Substitutions in a minibinder against the WDFY3 PH domain

The target is the BEACH-type PH domain of mouse WD repeat and FYVE domain-containing protein 3 (WDFY3).

Target sequence: EEGEKIQHMYRCARVQGLDTSEGLLLFGKEHFYVIDGFTMTATREIRDIETLPPNMHEPIIPRGARQGPSQLKRTCSIFAYEDIKEVHKRRYLLQPIAVEVFSGDGRNYLLAFQKGIRNKVYQRFL

Starting binder sequence: GLVYISMETELSPDGKEVSIIFTRYDEDDGEEVYTLKIPAENYLANLPIIRIFAKVFLGLEDDEDPSEIKYRRLN

Computed backbone of the complex, before any changes:
């Protein structure tokens, strides 16, 4: 039997207060996934962000303060679509580039995207 | 359609980088290939995340071991 099948994948930045964590947002059939610490290149290769030369990686959010050892918190967050209560378009740094997702357990996630991508992502949640 | 999946691991010629190539073939949808590249020195530390990528790209169940997959037909 065929299991999960990724239908769409987007670069994203997860925003928590002043901190951002770049990663990937993957839409499957019944779940979506946020995987921190990896990006997708123009050639569709998935790479560890910390290993890319600066000229091969243009961050979604210009460099803010961050850090400590980010690898200690590197995780994949898994969400069932049926557990999502609300999804809202948001501005981040005054740009219309973010989506805020509220789950039934009371937690929320603010995800930012490259310019021109956020509305498409919002439609995937509907 | 006949579908198969595979997961192949390649070490770069200079030994510094590992490529994990995930392939999914469906007679109706064709071939989808995803490549994950990580430093060879980080391979073992990244095994949990590699398993997540294998799960989502290949459709593996939670209890399947990606390291056992070299080539598998799905019927």

All structures and binding effects here are computed estimates that have not been tested by experiment.

Problem: The starting binder is the first parent, the design to be modified and beaten. Does the substitution I52L make it a better, worse or equivalent binder?

Solution: Equivalent, by prediction, so the parent stays. At this position in the binder's helix, isoleucine and leucine both rest against target C76. They match in size and hydrophobicity, and their different branching appears to matter little.

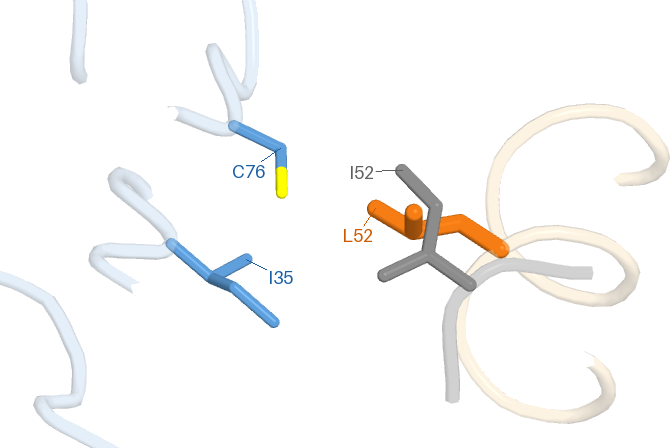
Binder substitution I52L, with the old side chain in gray, the new one in orange, and target I35 and C76 in blue. Here and below, any dashes link polar atoms that lie close in one sampled model; the description keeps to bonds found in a majority of the models.

Problem: Does the L36V variant retain, exceed or fall short of the parent's binding?

Solution: It is predicted to exceed it and becomes the parent. Valine, on the binder's third strand, keeps leucine's contacts with target F38 and I46. Binder I38 now meets target F38, and binder K37 gains a backbone hydrogen bond to target D48, though it also lies near the like-charged R47. The shorter side chain may let the strand settle closer.

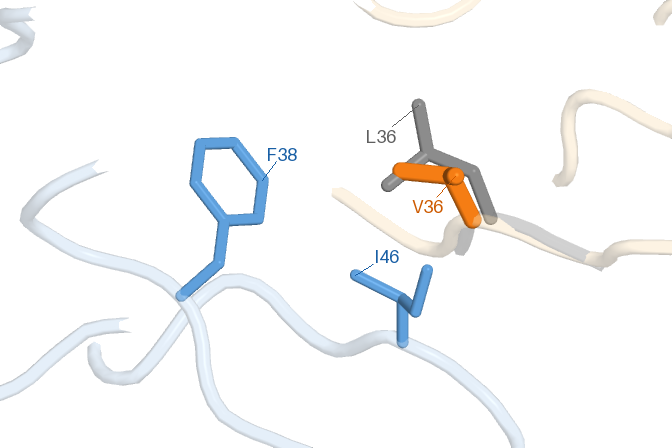
L36V beside target F38 and I46.

Problem: Do N46L and F57L together give the target a stronger partner?

Solution: Yes, a stronger one by prediction, and both helix substitutions are carried forward. Binder N46 only grazes the target, whereas leucine lies against target F38 and R74. Binder F57 contacts target I6, M9, L26 and I46, while the smaller leucine just brushes M9 and I46.

The binder shifts, bringing its Y34 against target M40 and R44 and losing salt bridges to target K5 and R47. Added hydrophobic contact at position 46 or reduced bulk at 57 could be responsible, but the pair does not separate them.

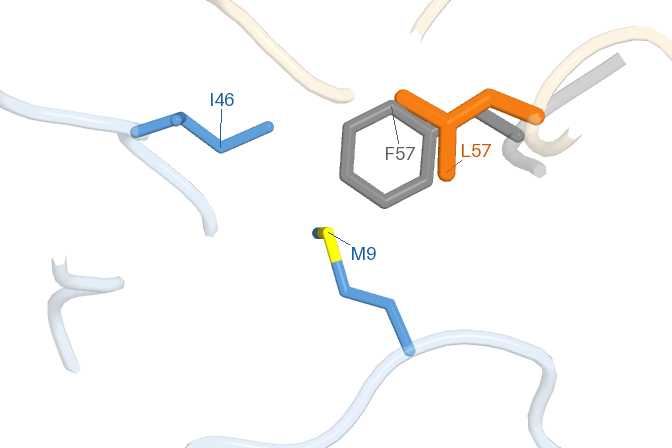
F57L near target M9 and I46, with the old binder superimposed on the new pose.

Problem: Would you expect D29Q, F53M and D62N to destabilise the complex?

Solution: Yes, the modelled complex is destabilised, and the parent is kept. In the binder's helix, F53 contacts target M9, L24, L26, I35, F38 and I46, but methionine reaches only I35, F38 and I46. In a loop, D62N removes a charge near the like-charged target E30 but loses a hydrogen bond to H31. Binder Q29, on the third strand, forms a backbone hydrogen bond with target K5. Poorer filling of the hydrophobic patch is a plausible cause, though it is not isolated.

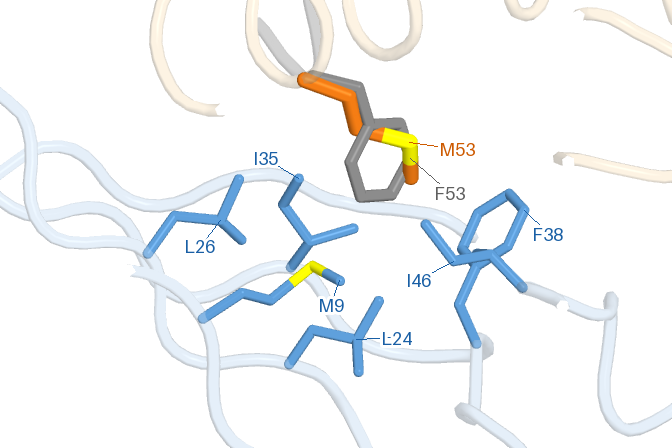
F53M among target M9, L24, L26, I35, F38 and I46.

Problem: Are D29E, E32D and V36L likely to hurt the interaction?

Solution: No, they are predicted to help, and this variant becomes the parent. All lie on the binder's third strand. E29 forms a backbone hydrogen bond with target K5, where aspartate simply lies against it. D32 keeps the salt bridges to target K5 and R44 but no longer packs against R44. The restored L36 touches target F38 as well as I46, while valine in the shifted pose reaches only I46. The preferred size there may depend on the pose, but no single substitution can take the credit.

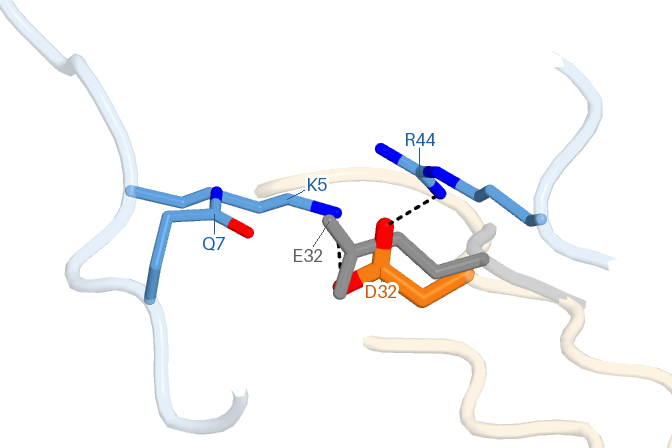
E32D with target K5, Q7 and R44.

Problem: Is a variant with L2K and E61S a better, worse or equivalent binder?

Solution: Equivalent in the model, so neither is kept. Both sit in binder loops. Position 2 has no stable target contact with either side chain, and position 61 only skims target K29.

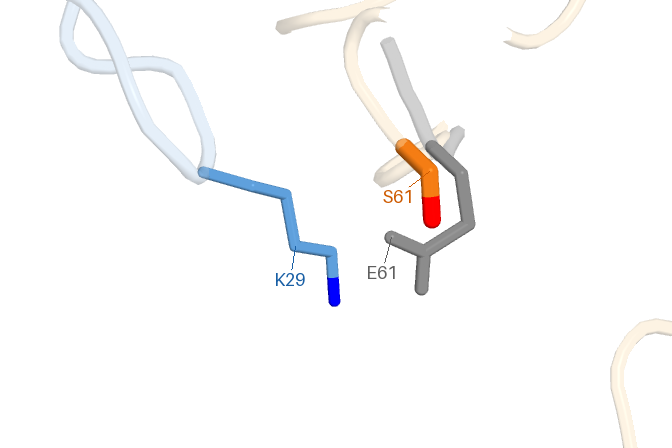
E61S near target K29.

Problem: Does L46F retain, exceed or fall short of the parent's binding?

Solution: It retains the predicted binding, and the parent stays. Leucine and phenylalanine both reach from the binder's helix to target F38. Small contacts appear elsewhere, including binder I49 with target T75, but leucine seems to supply enough hydrophobic surface already.

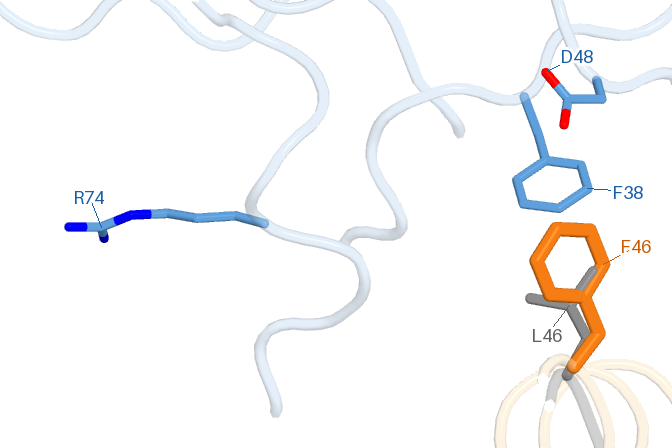
L46F with target F38, D48 and R74.

Problem: Do E10K, L57F and G59N give the target a stronger partner?

Solution: No, a weaker one by prediction, and none is kept. Binder position 10, on the first strand, makes no lasting target contact. F57 adds target I46 to leucine's contact with M9, and loop residue N59 gains a backbone hydrogen bond with target K29. However, binder F53 loses target M9, and binder V56 loses target H8. The larger ring may displace its helix neighbours, or losing glycine may strain the loop.

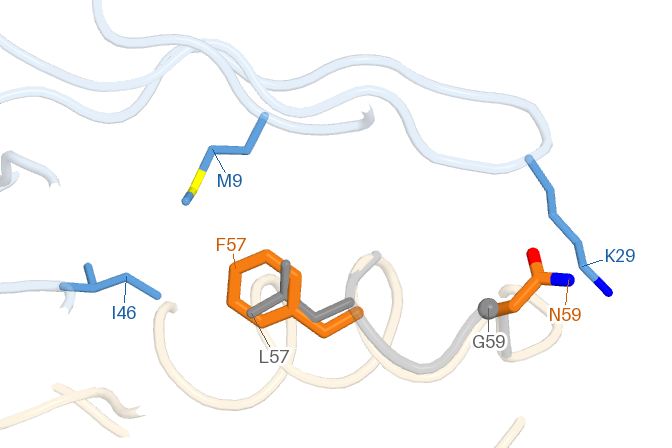
L57F and G59N with target M9, K29 and I46.

Problem: Would you expect T9Y to destabilise the complex?

Solution: No, computed stability stays about the same, and the parent is unchanged. Neither side chain at this position on the binder's first strand engages the target, so the added ring has little to contribute.

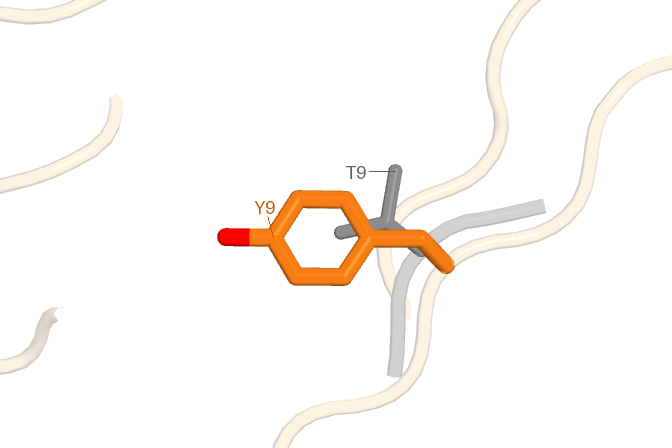
T9Y, with no target residue close enough to draw.

Problem: Is V33I likely to hurt the interaction?

Solution: No, the predicted interaction is much the same, and valine stays. Although position 33 belongs to the binder strand that pairs with the target, either side chain only grazes target R44.

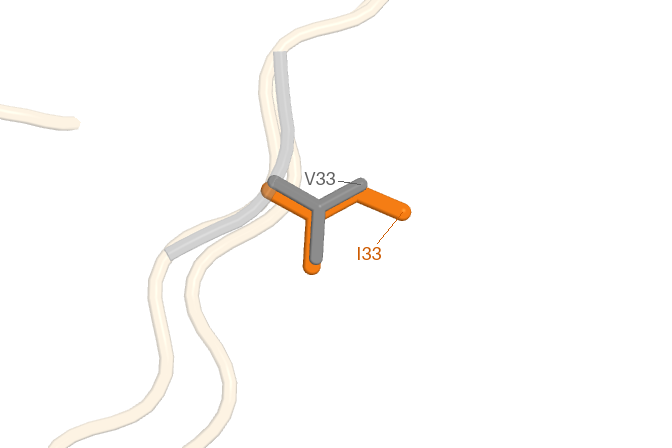
V33I, with no target residue near enough to be shown.

Problem: Do N42E and E61S make a better, worse or equivalent binder?

Solution: Equivalent, by prediction, so the parent remains. In the binder's helix, E42 turns a faint contact with target R74 into a salt bridge, while position 61 still just brushes target K29. Binder D62 loses its hydrogen bond to target H31. These changes may offset each other, or the new bridge may add little in competition with water.

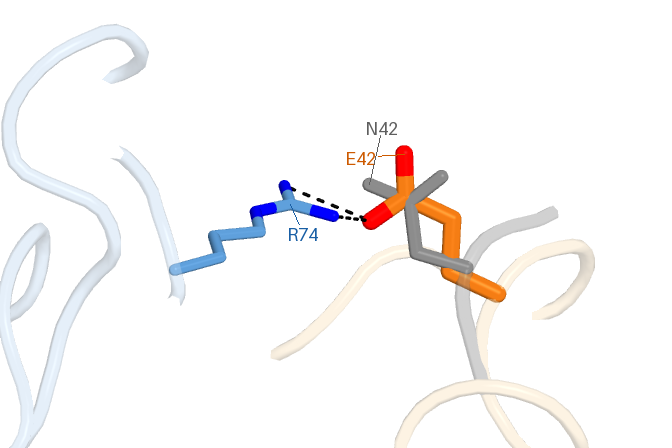
N42E beside target R74.

Problem: Does V33R retain, exceed or fall short of the parent's binding?

Solution: It is expected to retain it and is not adopted. Like valine, arginine at this strand position hardly meets target R44, which may be why the added positive charge carries no evident penalty.

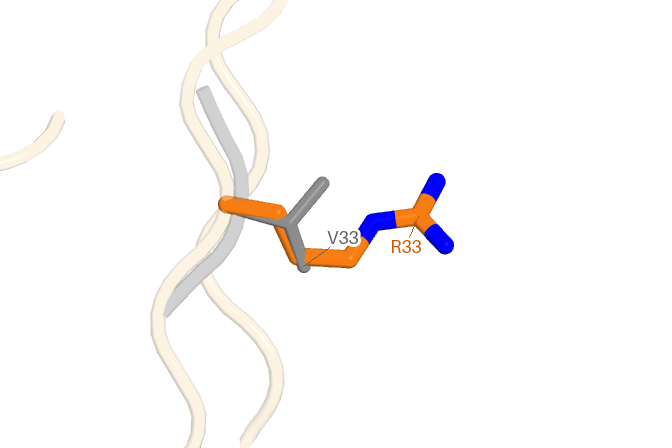
V33R, with no target residue within drawing range.

Problem: Do Y34D and F53W give the target a stronger partner?

Solution: No, a far weaker one by prediction, and the parent is kept. In the parent, strand residue Y34 lies against target M9, M40 and R44, and helix residue F53 against target M9, L24, L26, I35 and I46. The variant cannot be placed reliably, so its contacts are unknown. Aspartate replaces a broad ring with a small charged group, and tryptophan may overfill the hydrophobic patch. Either or both could be responsible.

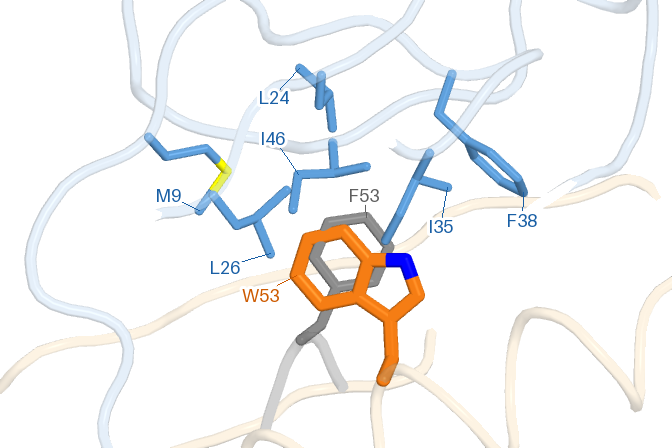
F53W with target M9, L24, L26, I35, F38 and I46.

Problem: Would you expect I52W to destabilise the complex?

Solution: Yes, the predicted destabilisation is large, and isoleucine stays. In this parent, I52 on the binder's helix rests against target Y33, while the variant has no trustworthy binding arrangement. Since leucine is tolerated here in the starting binder, the bulk of tryptophan is the likely difficulty.

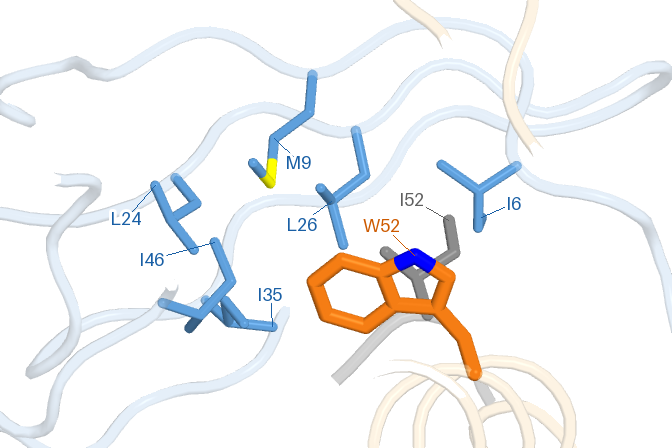
I52W with target I6, M9, L24, L26, I35 and I46, the old binder superimposed on the new pose.

Problem: Is D32W likely to hurt the interaction?

Solution: Yes, it is predicted to hurt, and aspartate is kept. From the binder's third strand, D32 forms salt bridges with target K5 and R44. Tryptophan leans against K5 but replaces neither bridge, which suggests that this basic site prefers a negative charge to extra surface.

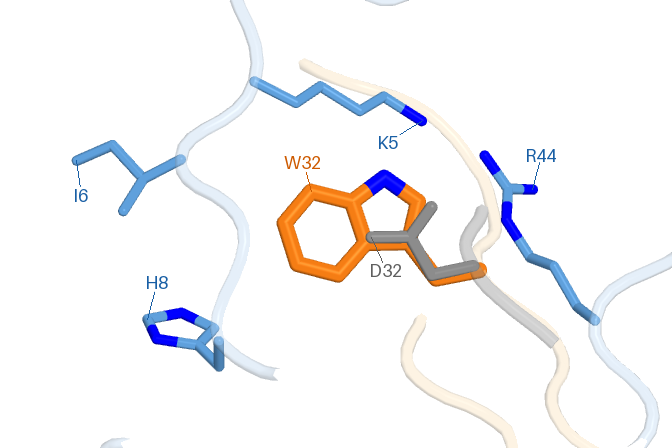
D32W with target K5, I6, H8 and R44.

Problem: Is the P39S variant a better, worse or equivalent binder?

Solution: Equivalent in the model, and the parent stays. Proline on the binder's third strand touches target T51, whereas serine has no stable partner. That contact may be dispensable, or offset by new helix contacts with target R74 and C76.

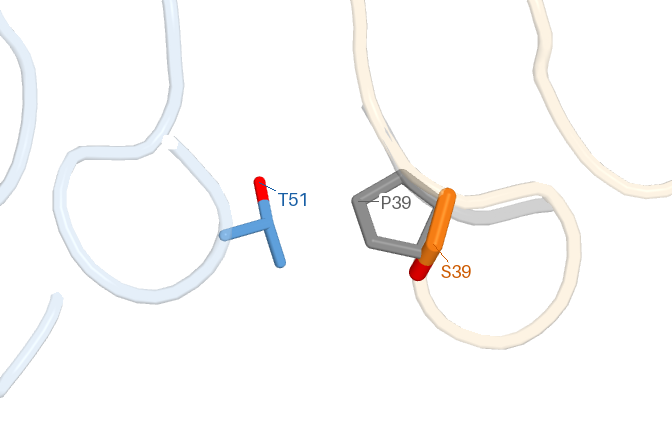
P39S near target T51.

Problem: Does E61S alone retain, exceed or fall short of the parent's binding?

Solution: It retains the predicted binding and is not carried forward. Either side chain in this binder loop only skims target K29, consistent with the neutral results of the earlier pairs containing E61S.

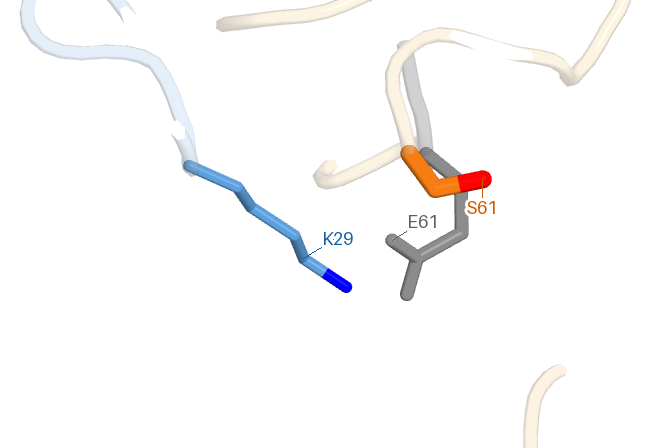
E61S beside target K29.

Problem: Does L36F give the target a stronger partner?

Solution: No, an equivalent one by prediction, so leucine stays. Both side chains reach from the binder's third strand to target F38 and I46. Binder K37 stops packing against target E45, and binder E29 loses its hydrogen bond with target K5. The ring appears to fit without net benefit.

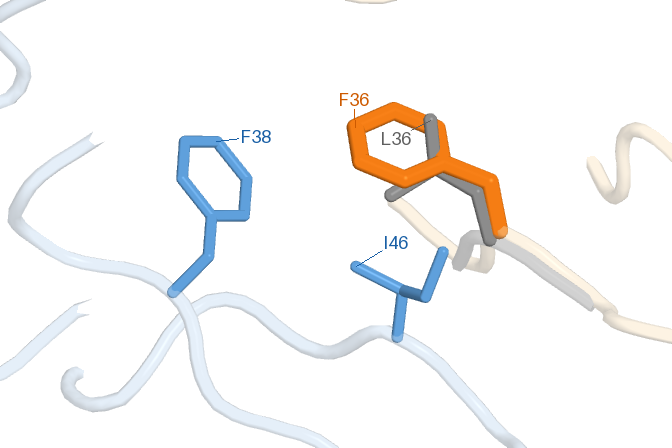
L36F with target F38 and I46.

The best design overall is the variant produced by D29E, E32D and V36L. It differs from the start by D29E, E32D, N46L and F57L, with position 36 back at leucine. Its predicted binding is far better than the starting binder's, and its interface is modelled with confidence.

Final binder sequence: GLVYISMETELSPDGKEVSIIFTRYDEDEGEDVYTLKIPAENYLALLPIIRIFAKVLLGLEDDEDPSEIKYRRLN

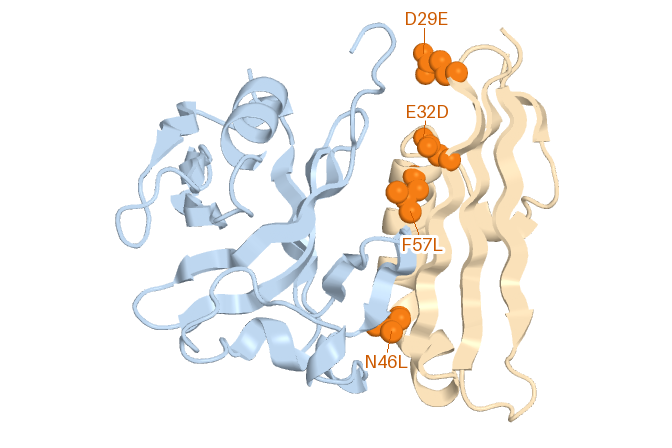
The whole final complex, with the target in pale blue, the binder in pale orange, and side chains that differ from the start as orange spheres.

For this target, the predictions favor a binder that combines a paired strand with a hydrophobic helix face. On the strand, binder T35 and K37 make backbone hydrogen bonds with target R44 and I46, and K37 also forms a salt bridge with target E45. The favored designs have an acidic residue at 32 for target K5 and R44, tyrosine at 34 against target M9, M40 and R44, and a hydrophobic residue at 36 by target F38 and I46.

On the helix, the predictions favor phenylalanine at 53 for the patch around target L24, L26 and I35, flanked by aliphatic residues at binder positions 49, 52, 56 and 57. Leucine or phenylalanine at 46 suits target F38. Evidence for the preferences at 34, 53 and 57, and for replacing asparagine at 46, comes only from combined substitutions.

The clearest things to avoid are tryptophan at binder position 52 and trading the acid at 32 for a bulky neutral ring. The pairing of Y34D with F53W is also strongly disfavored. The substitutions tried at binder positions 2, 9, 33, 39, 42 and 61 leave predicted binding about the same.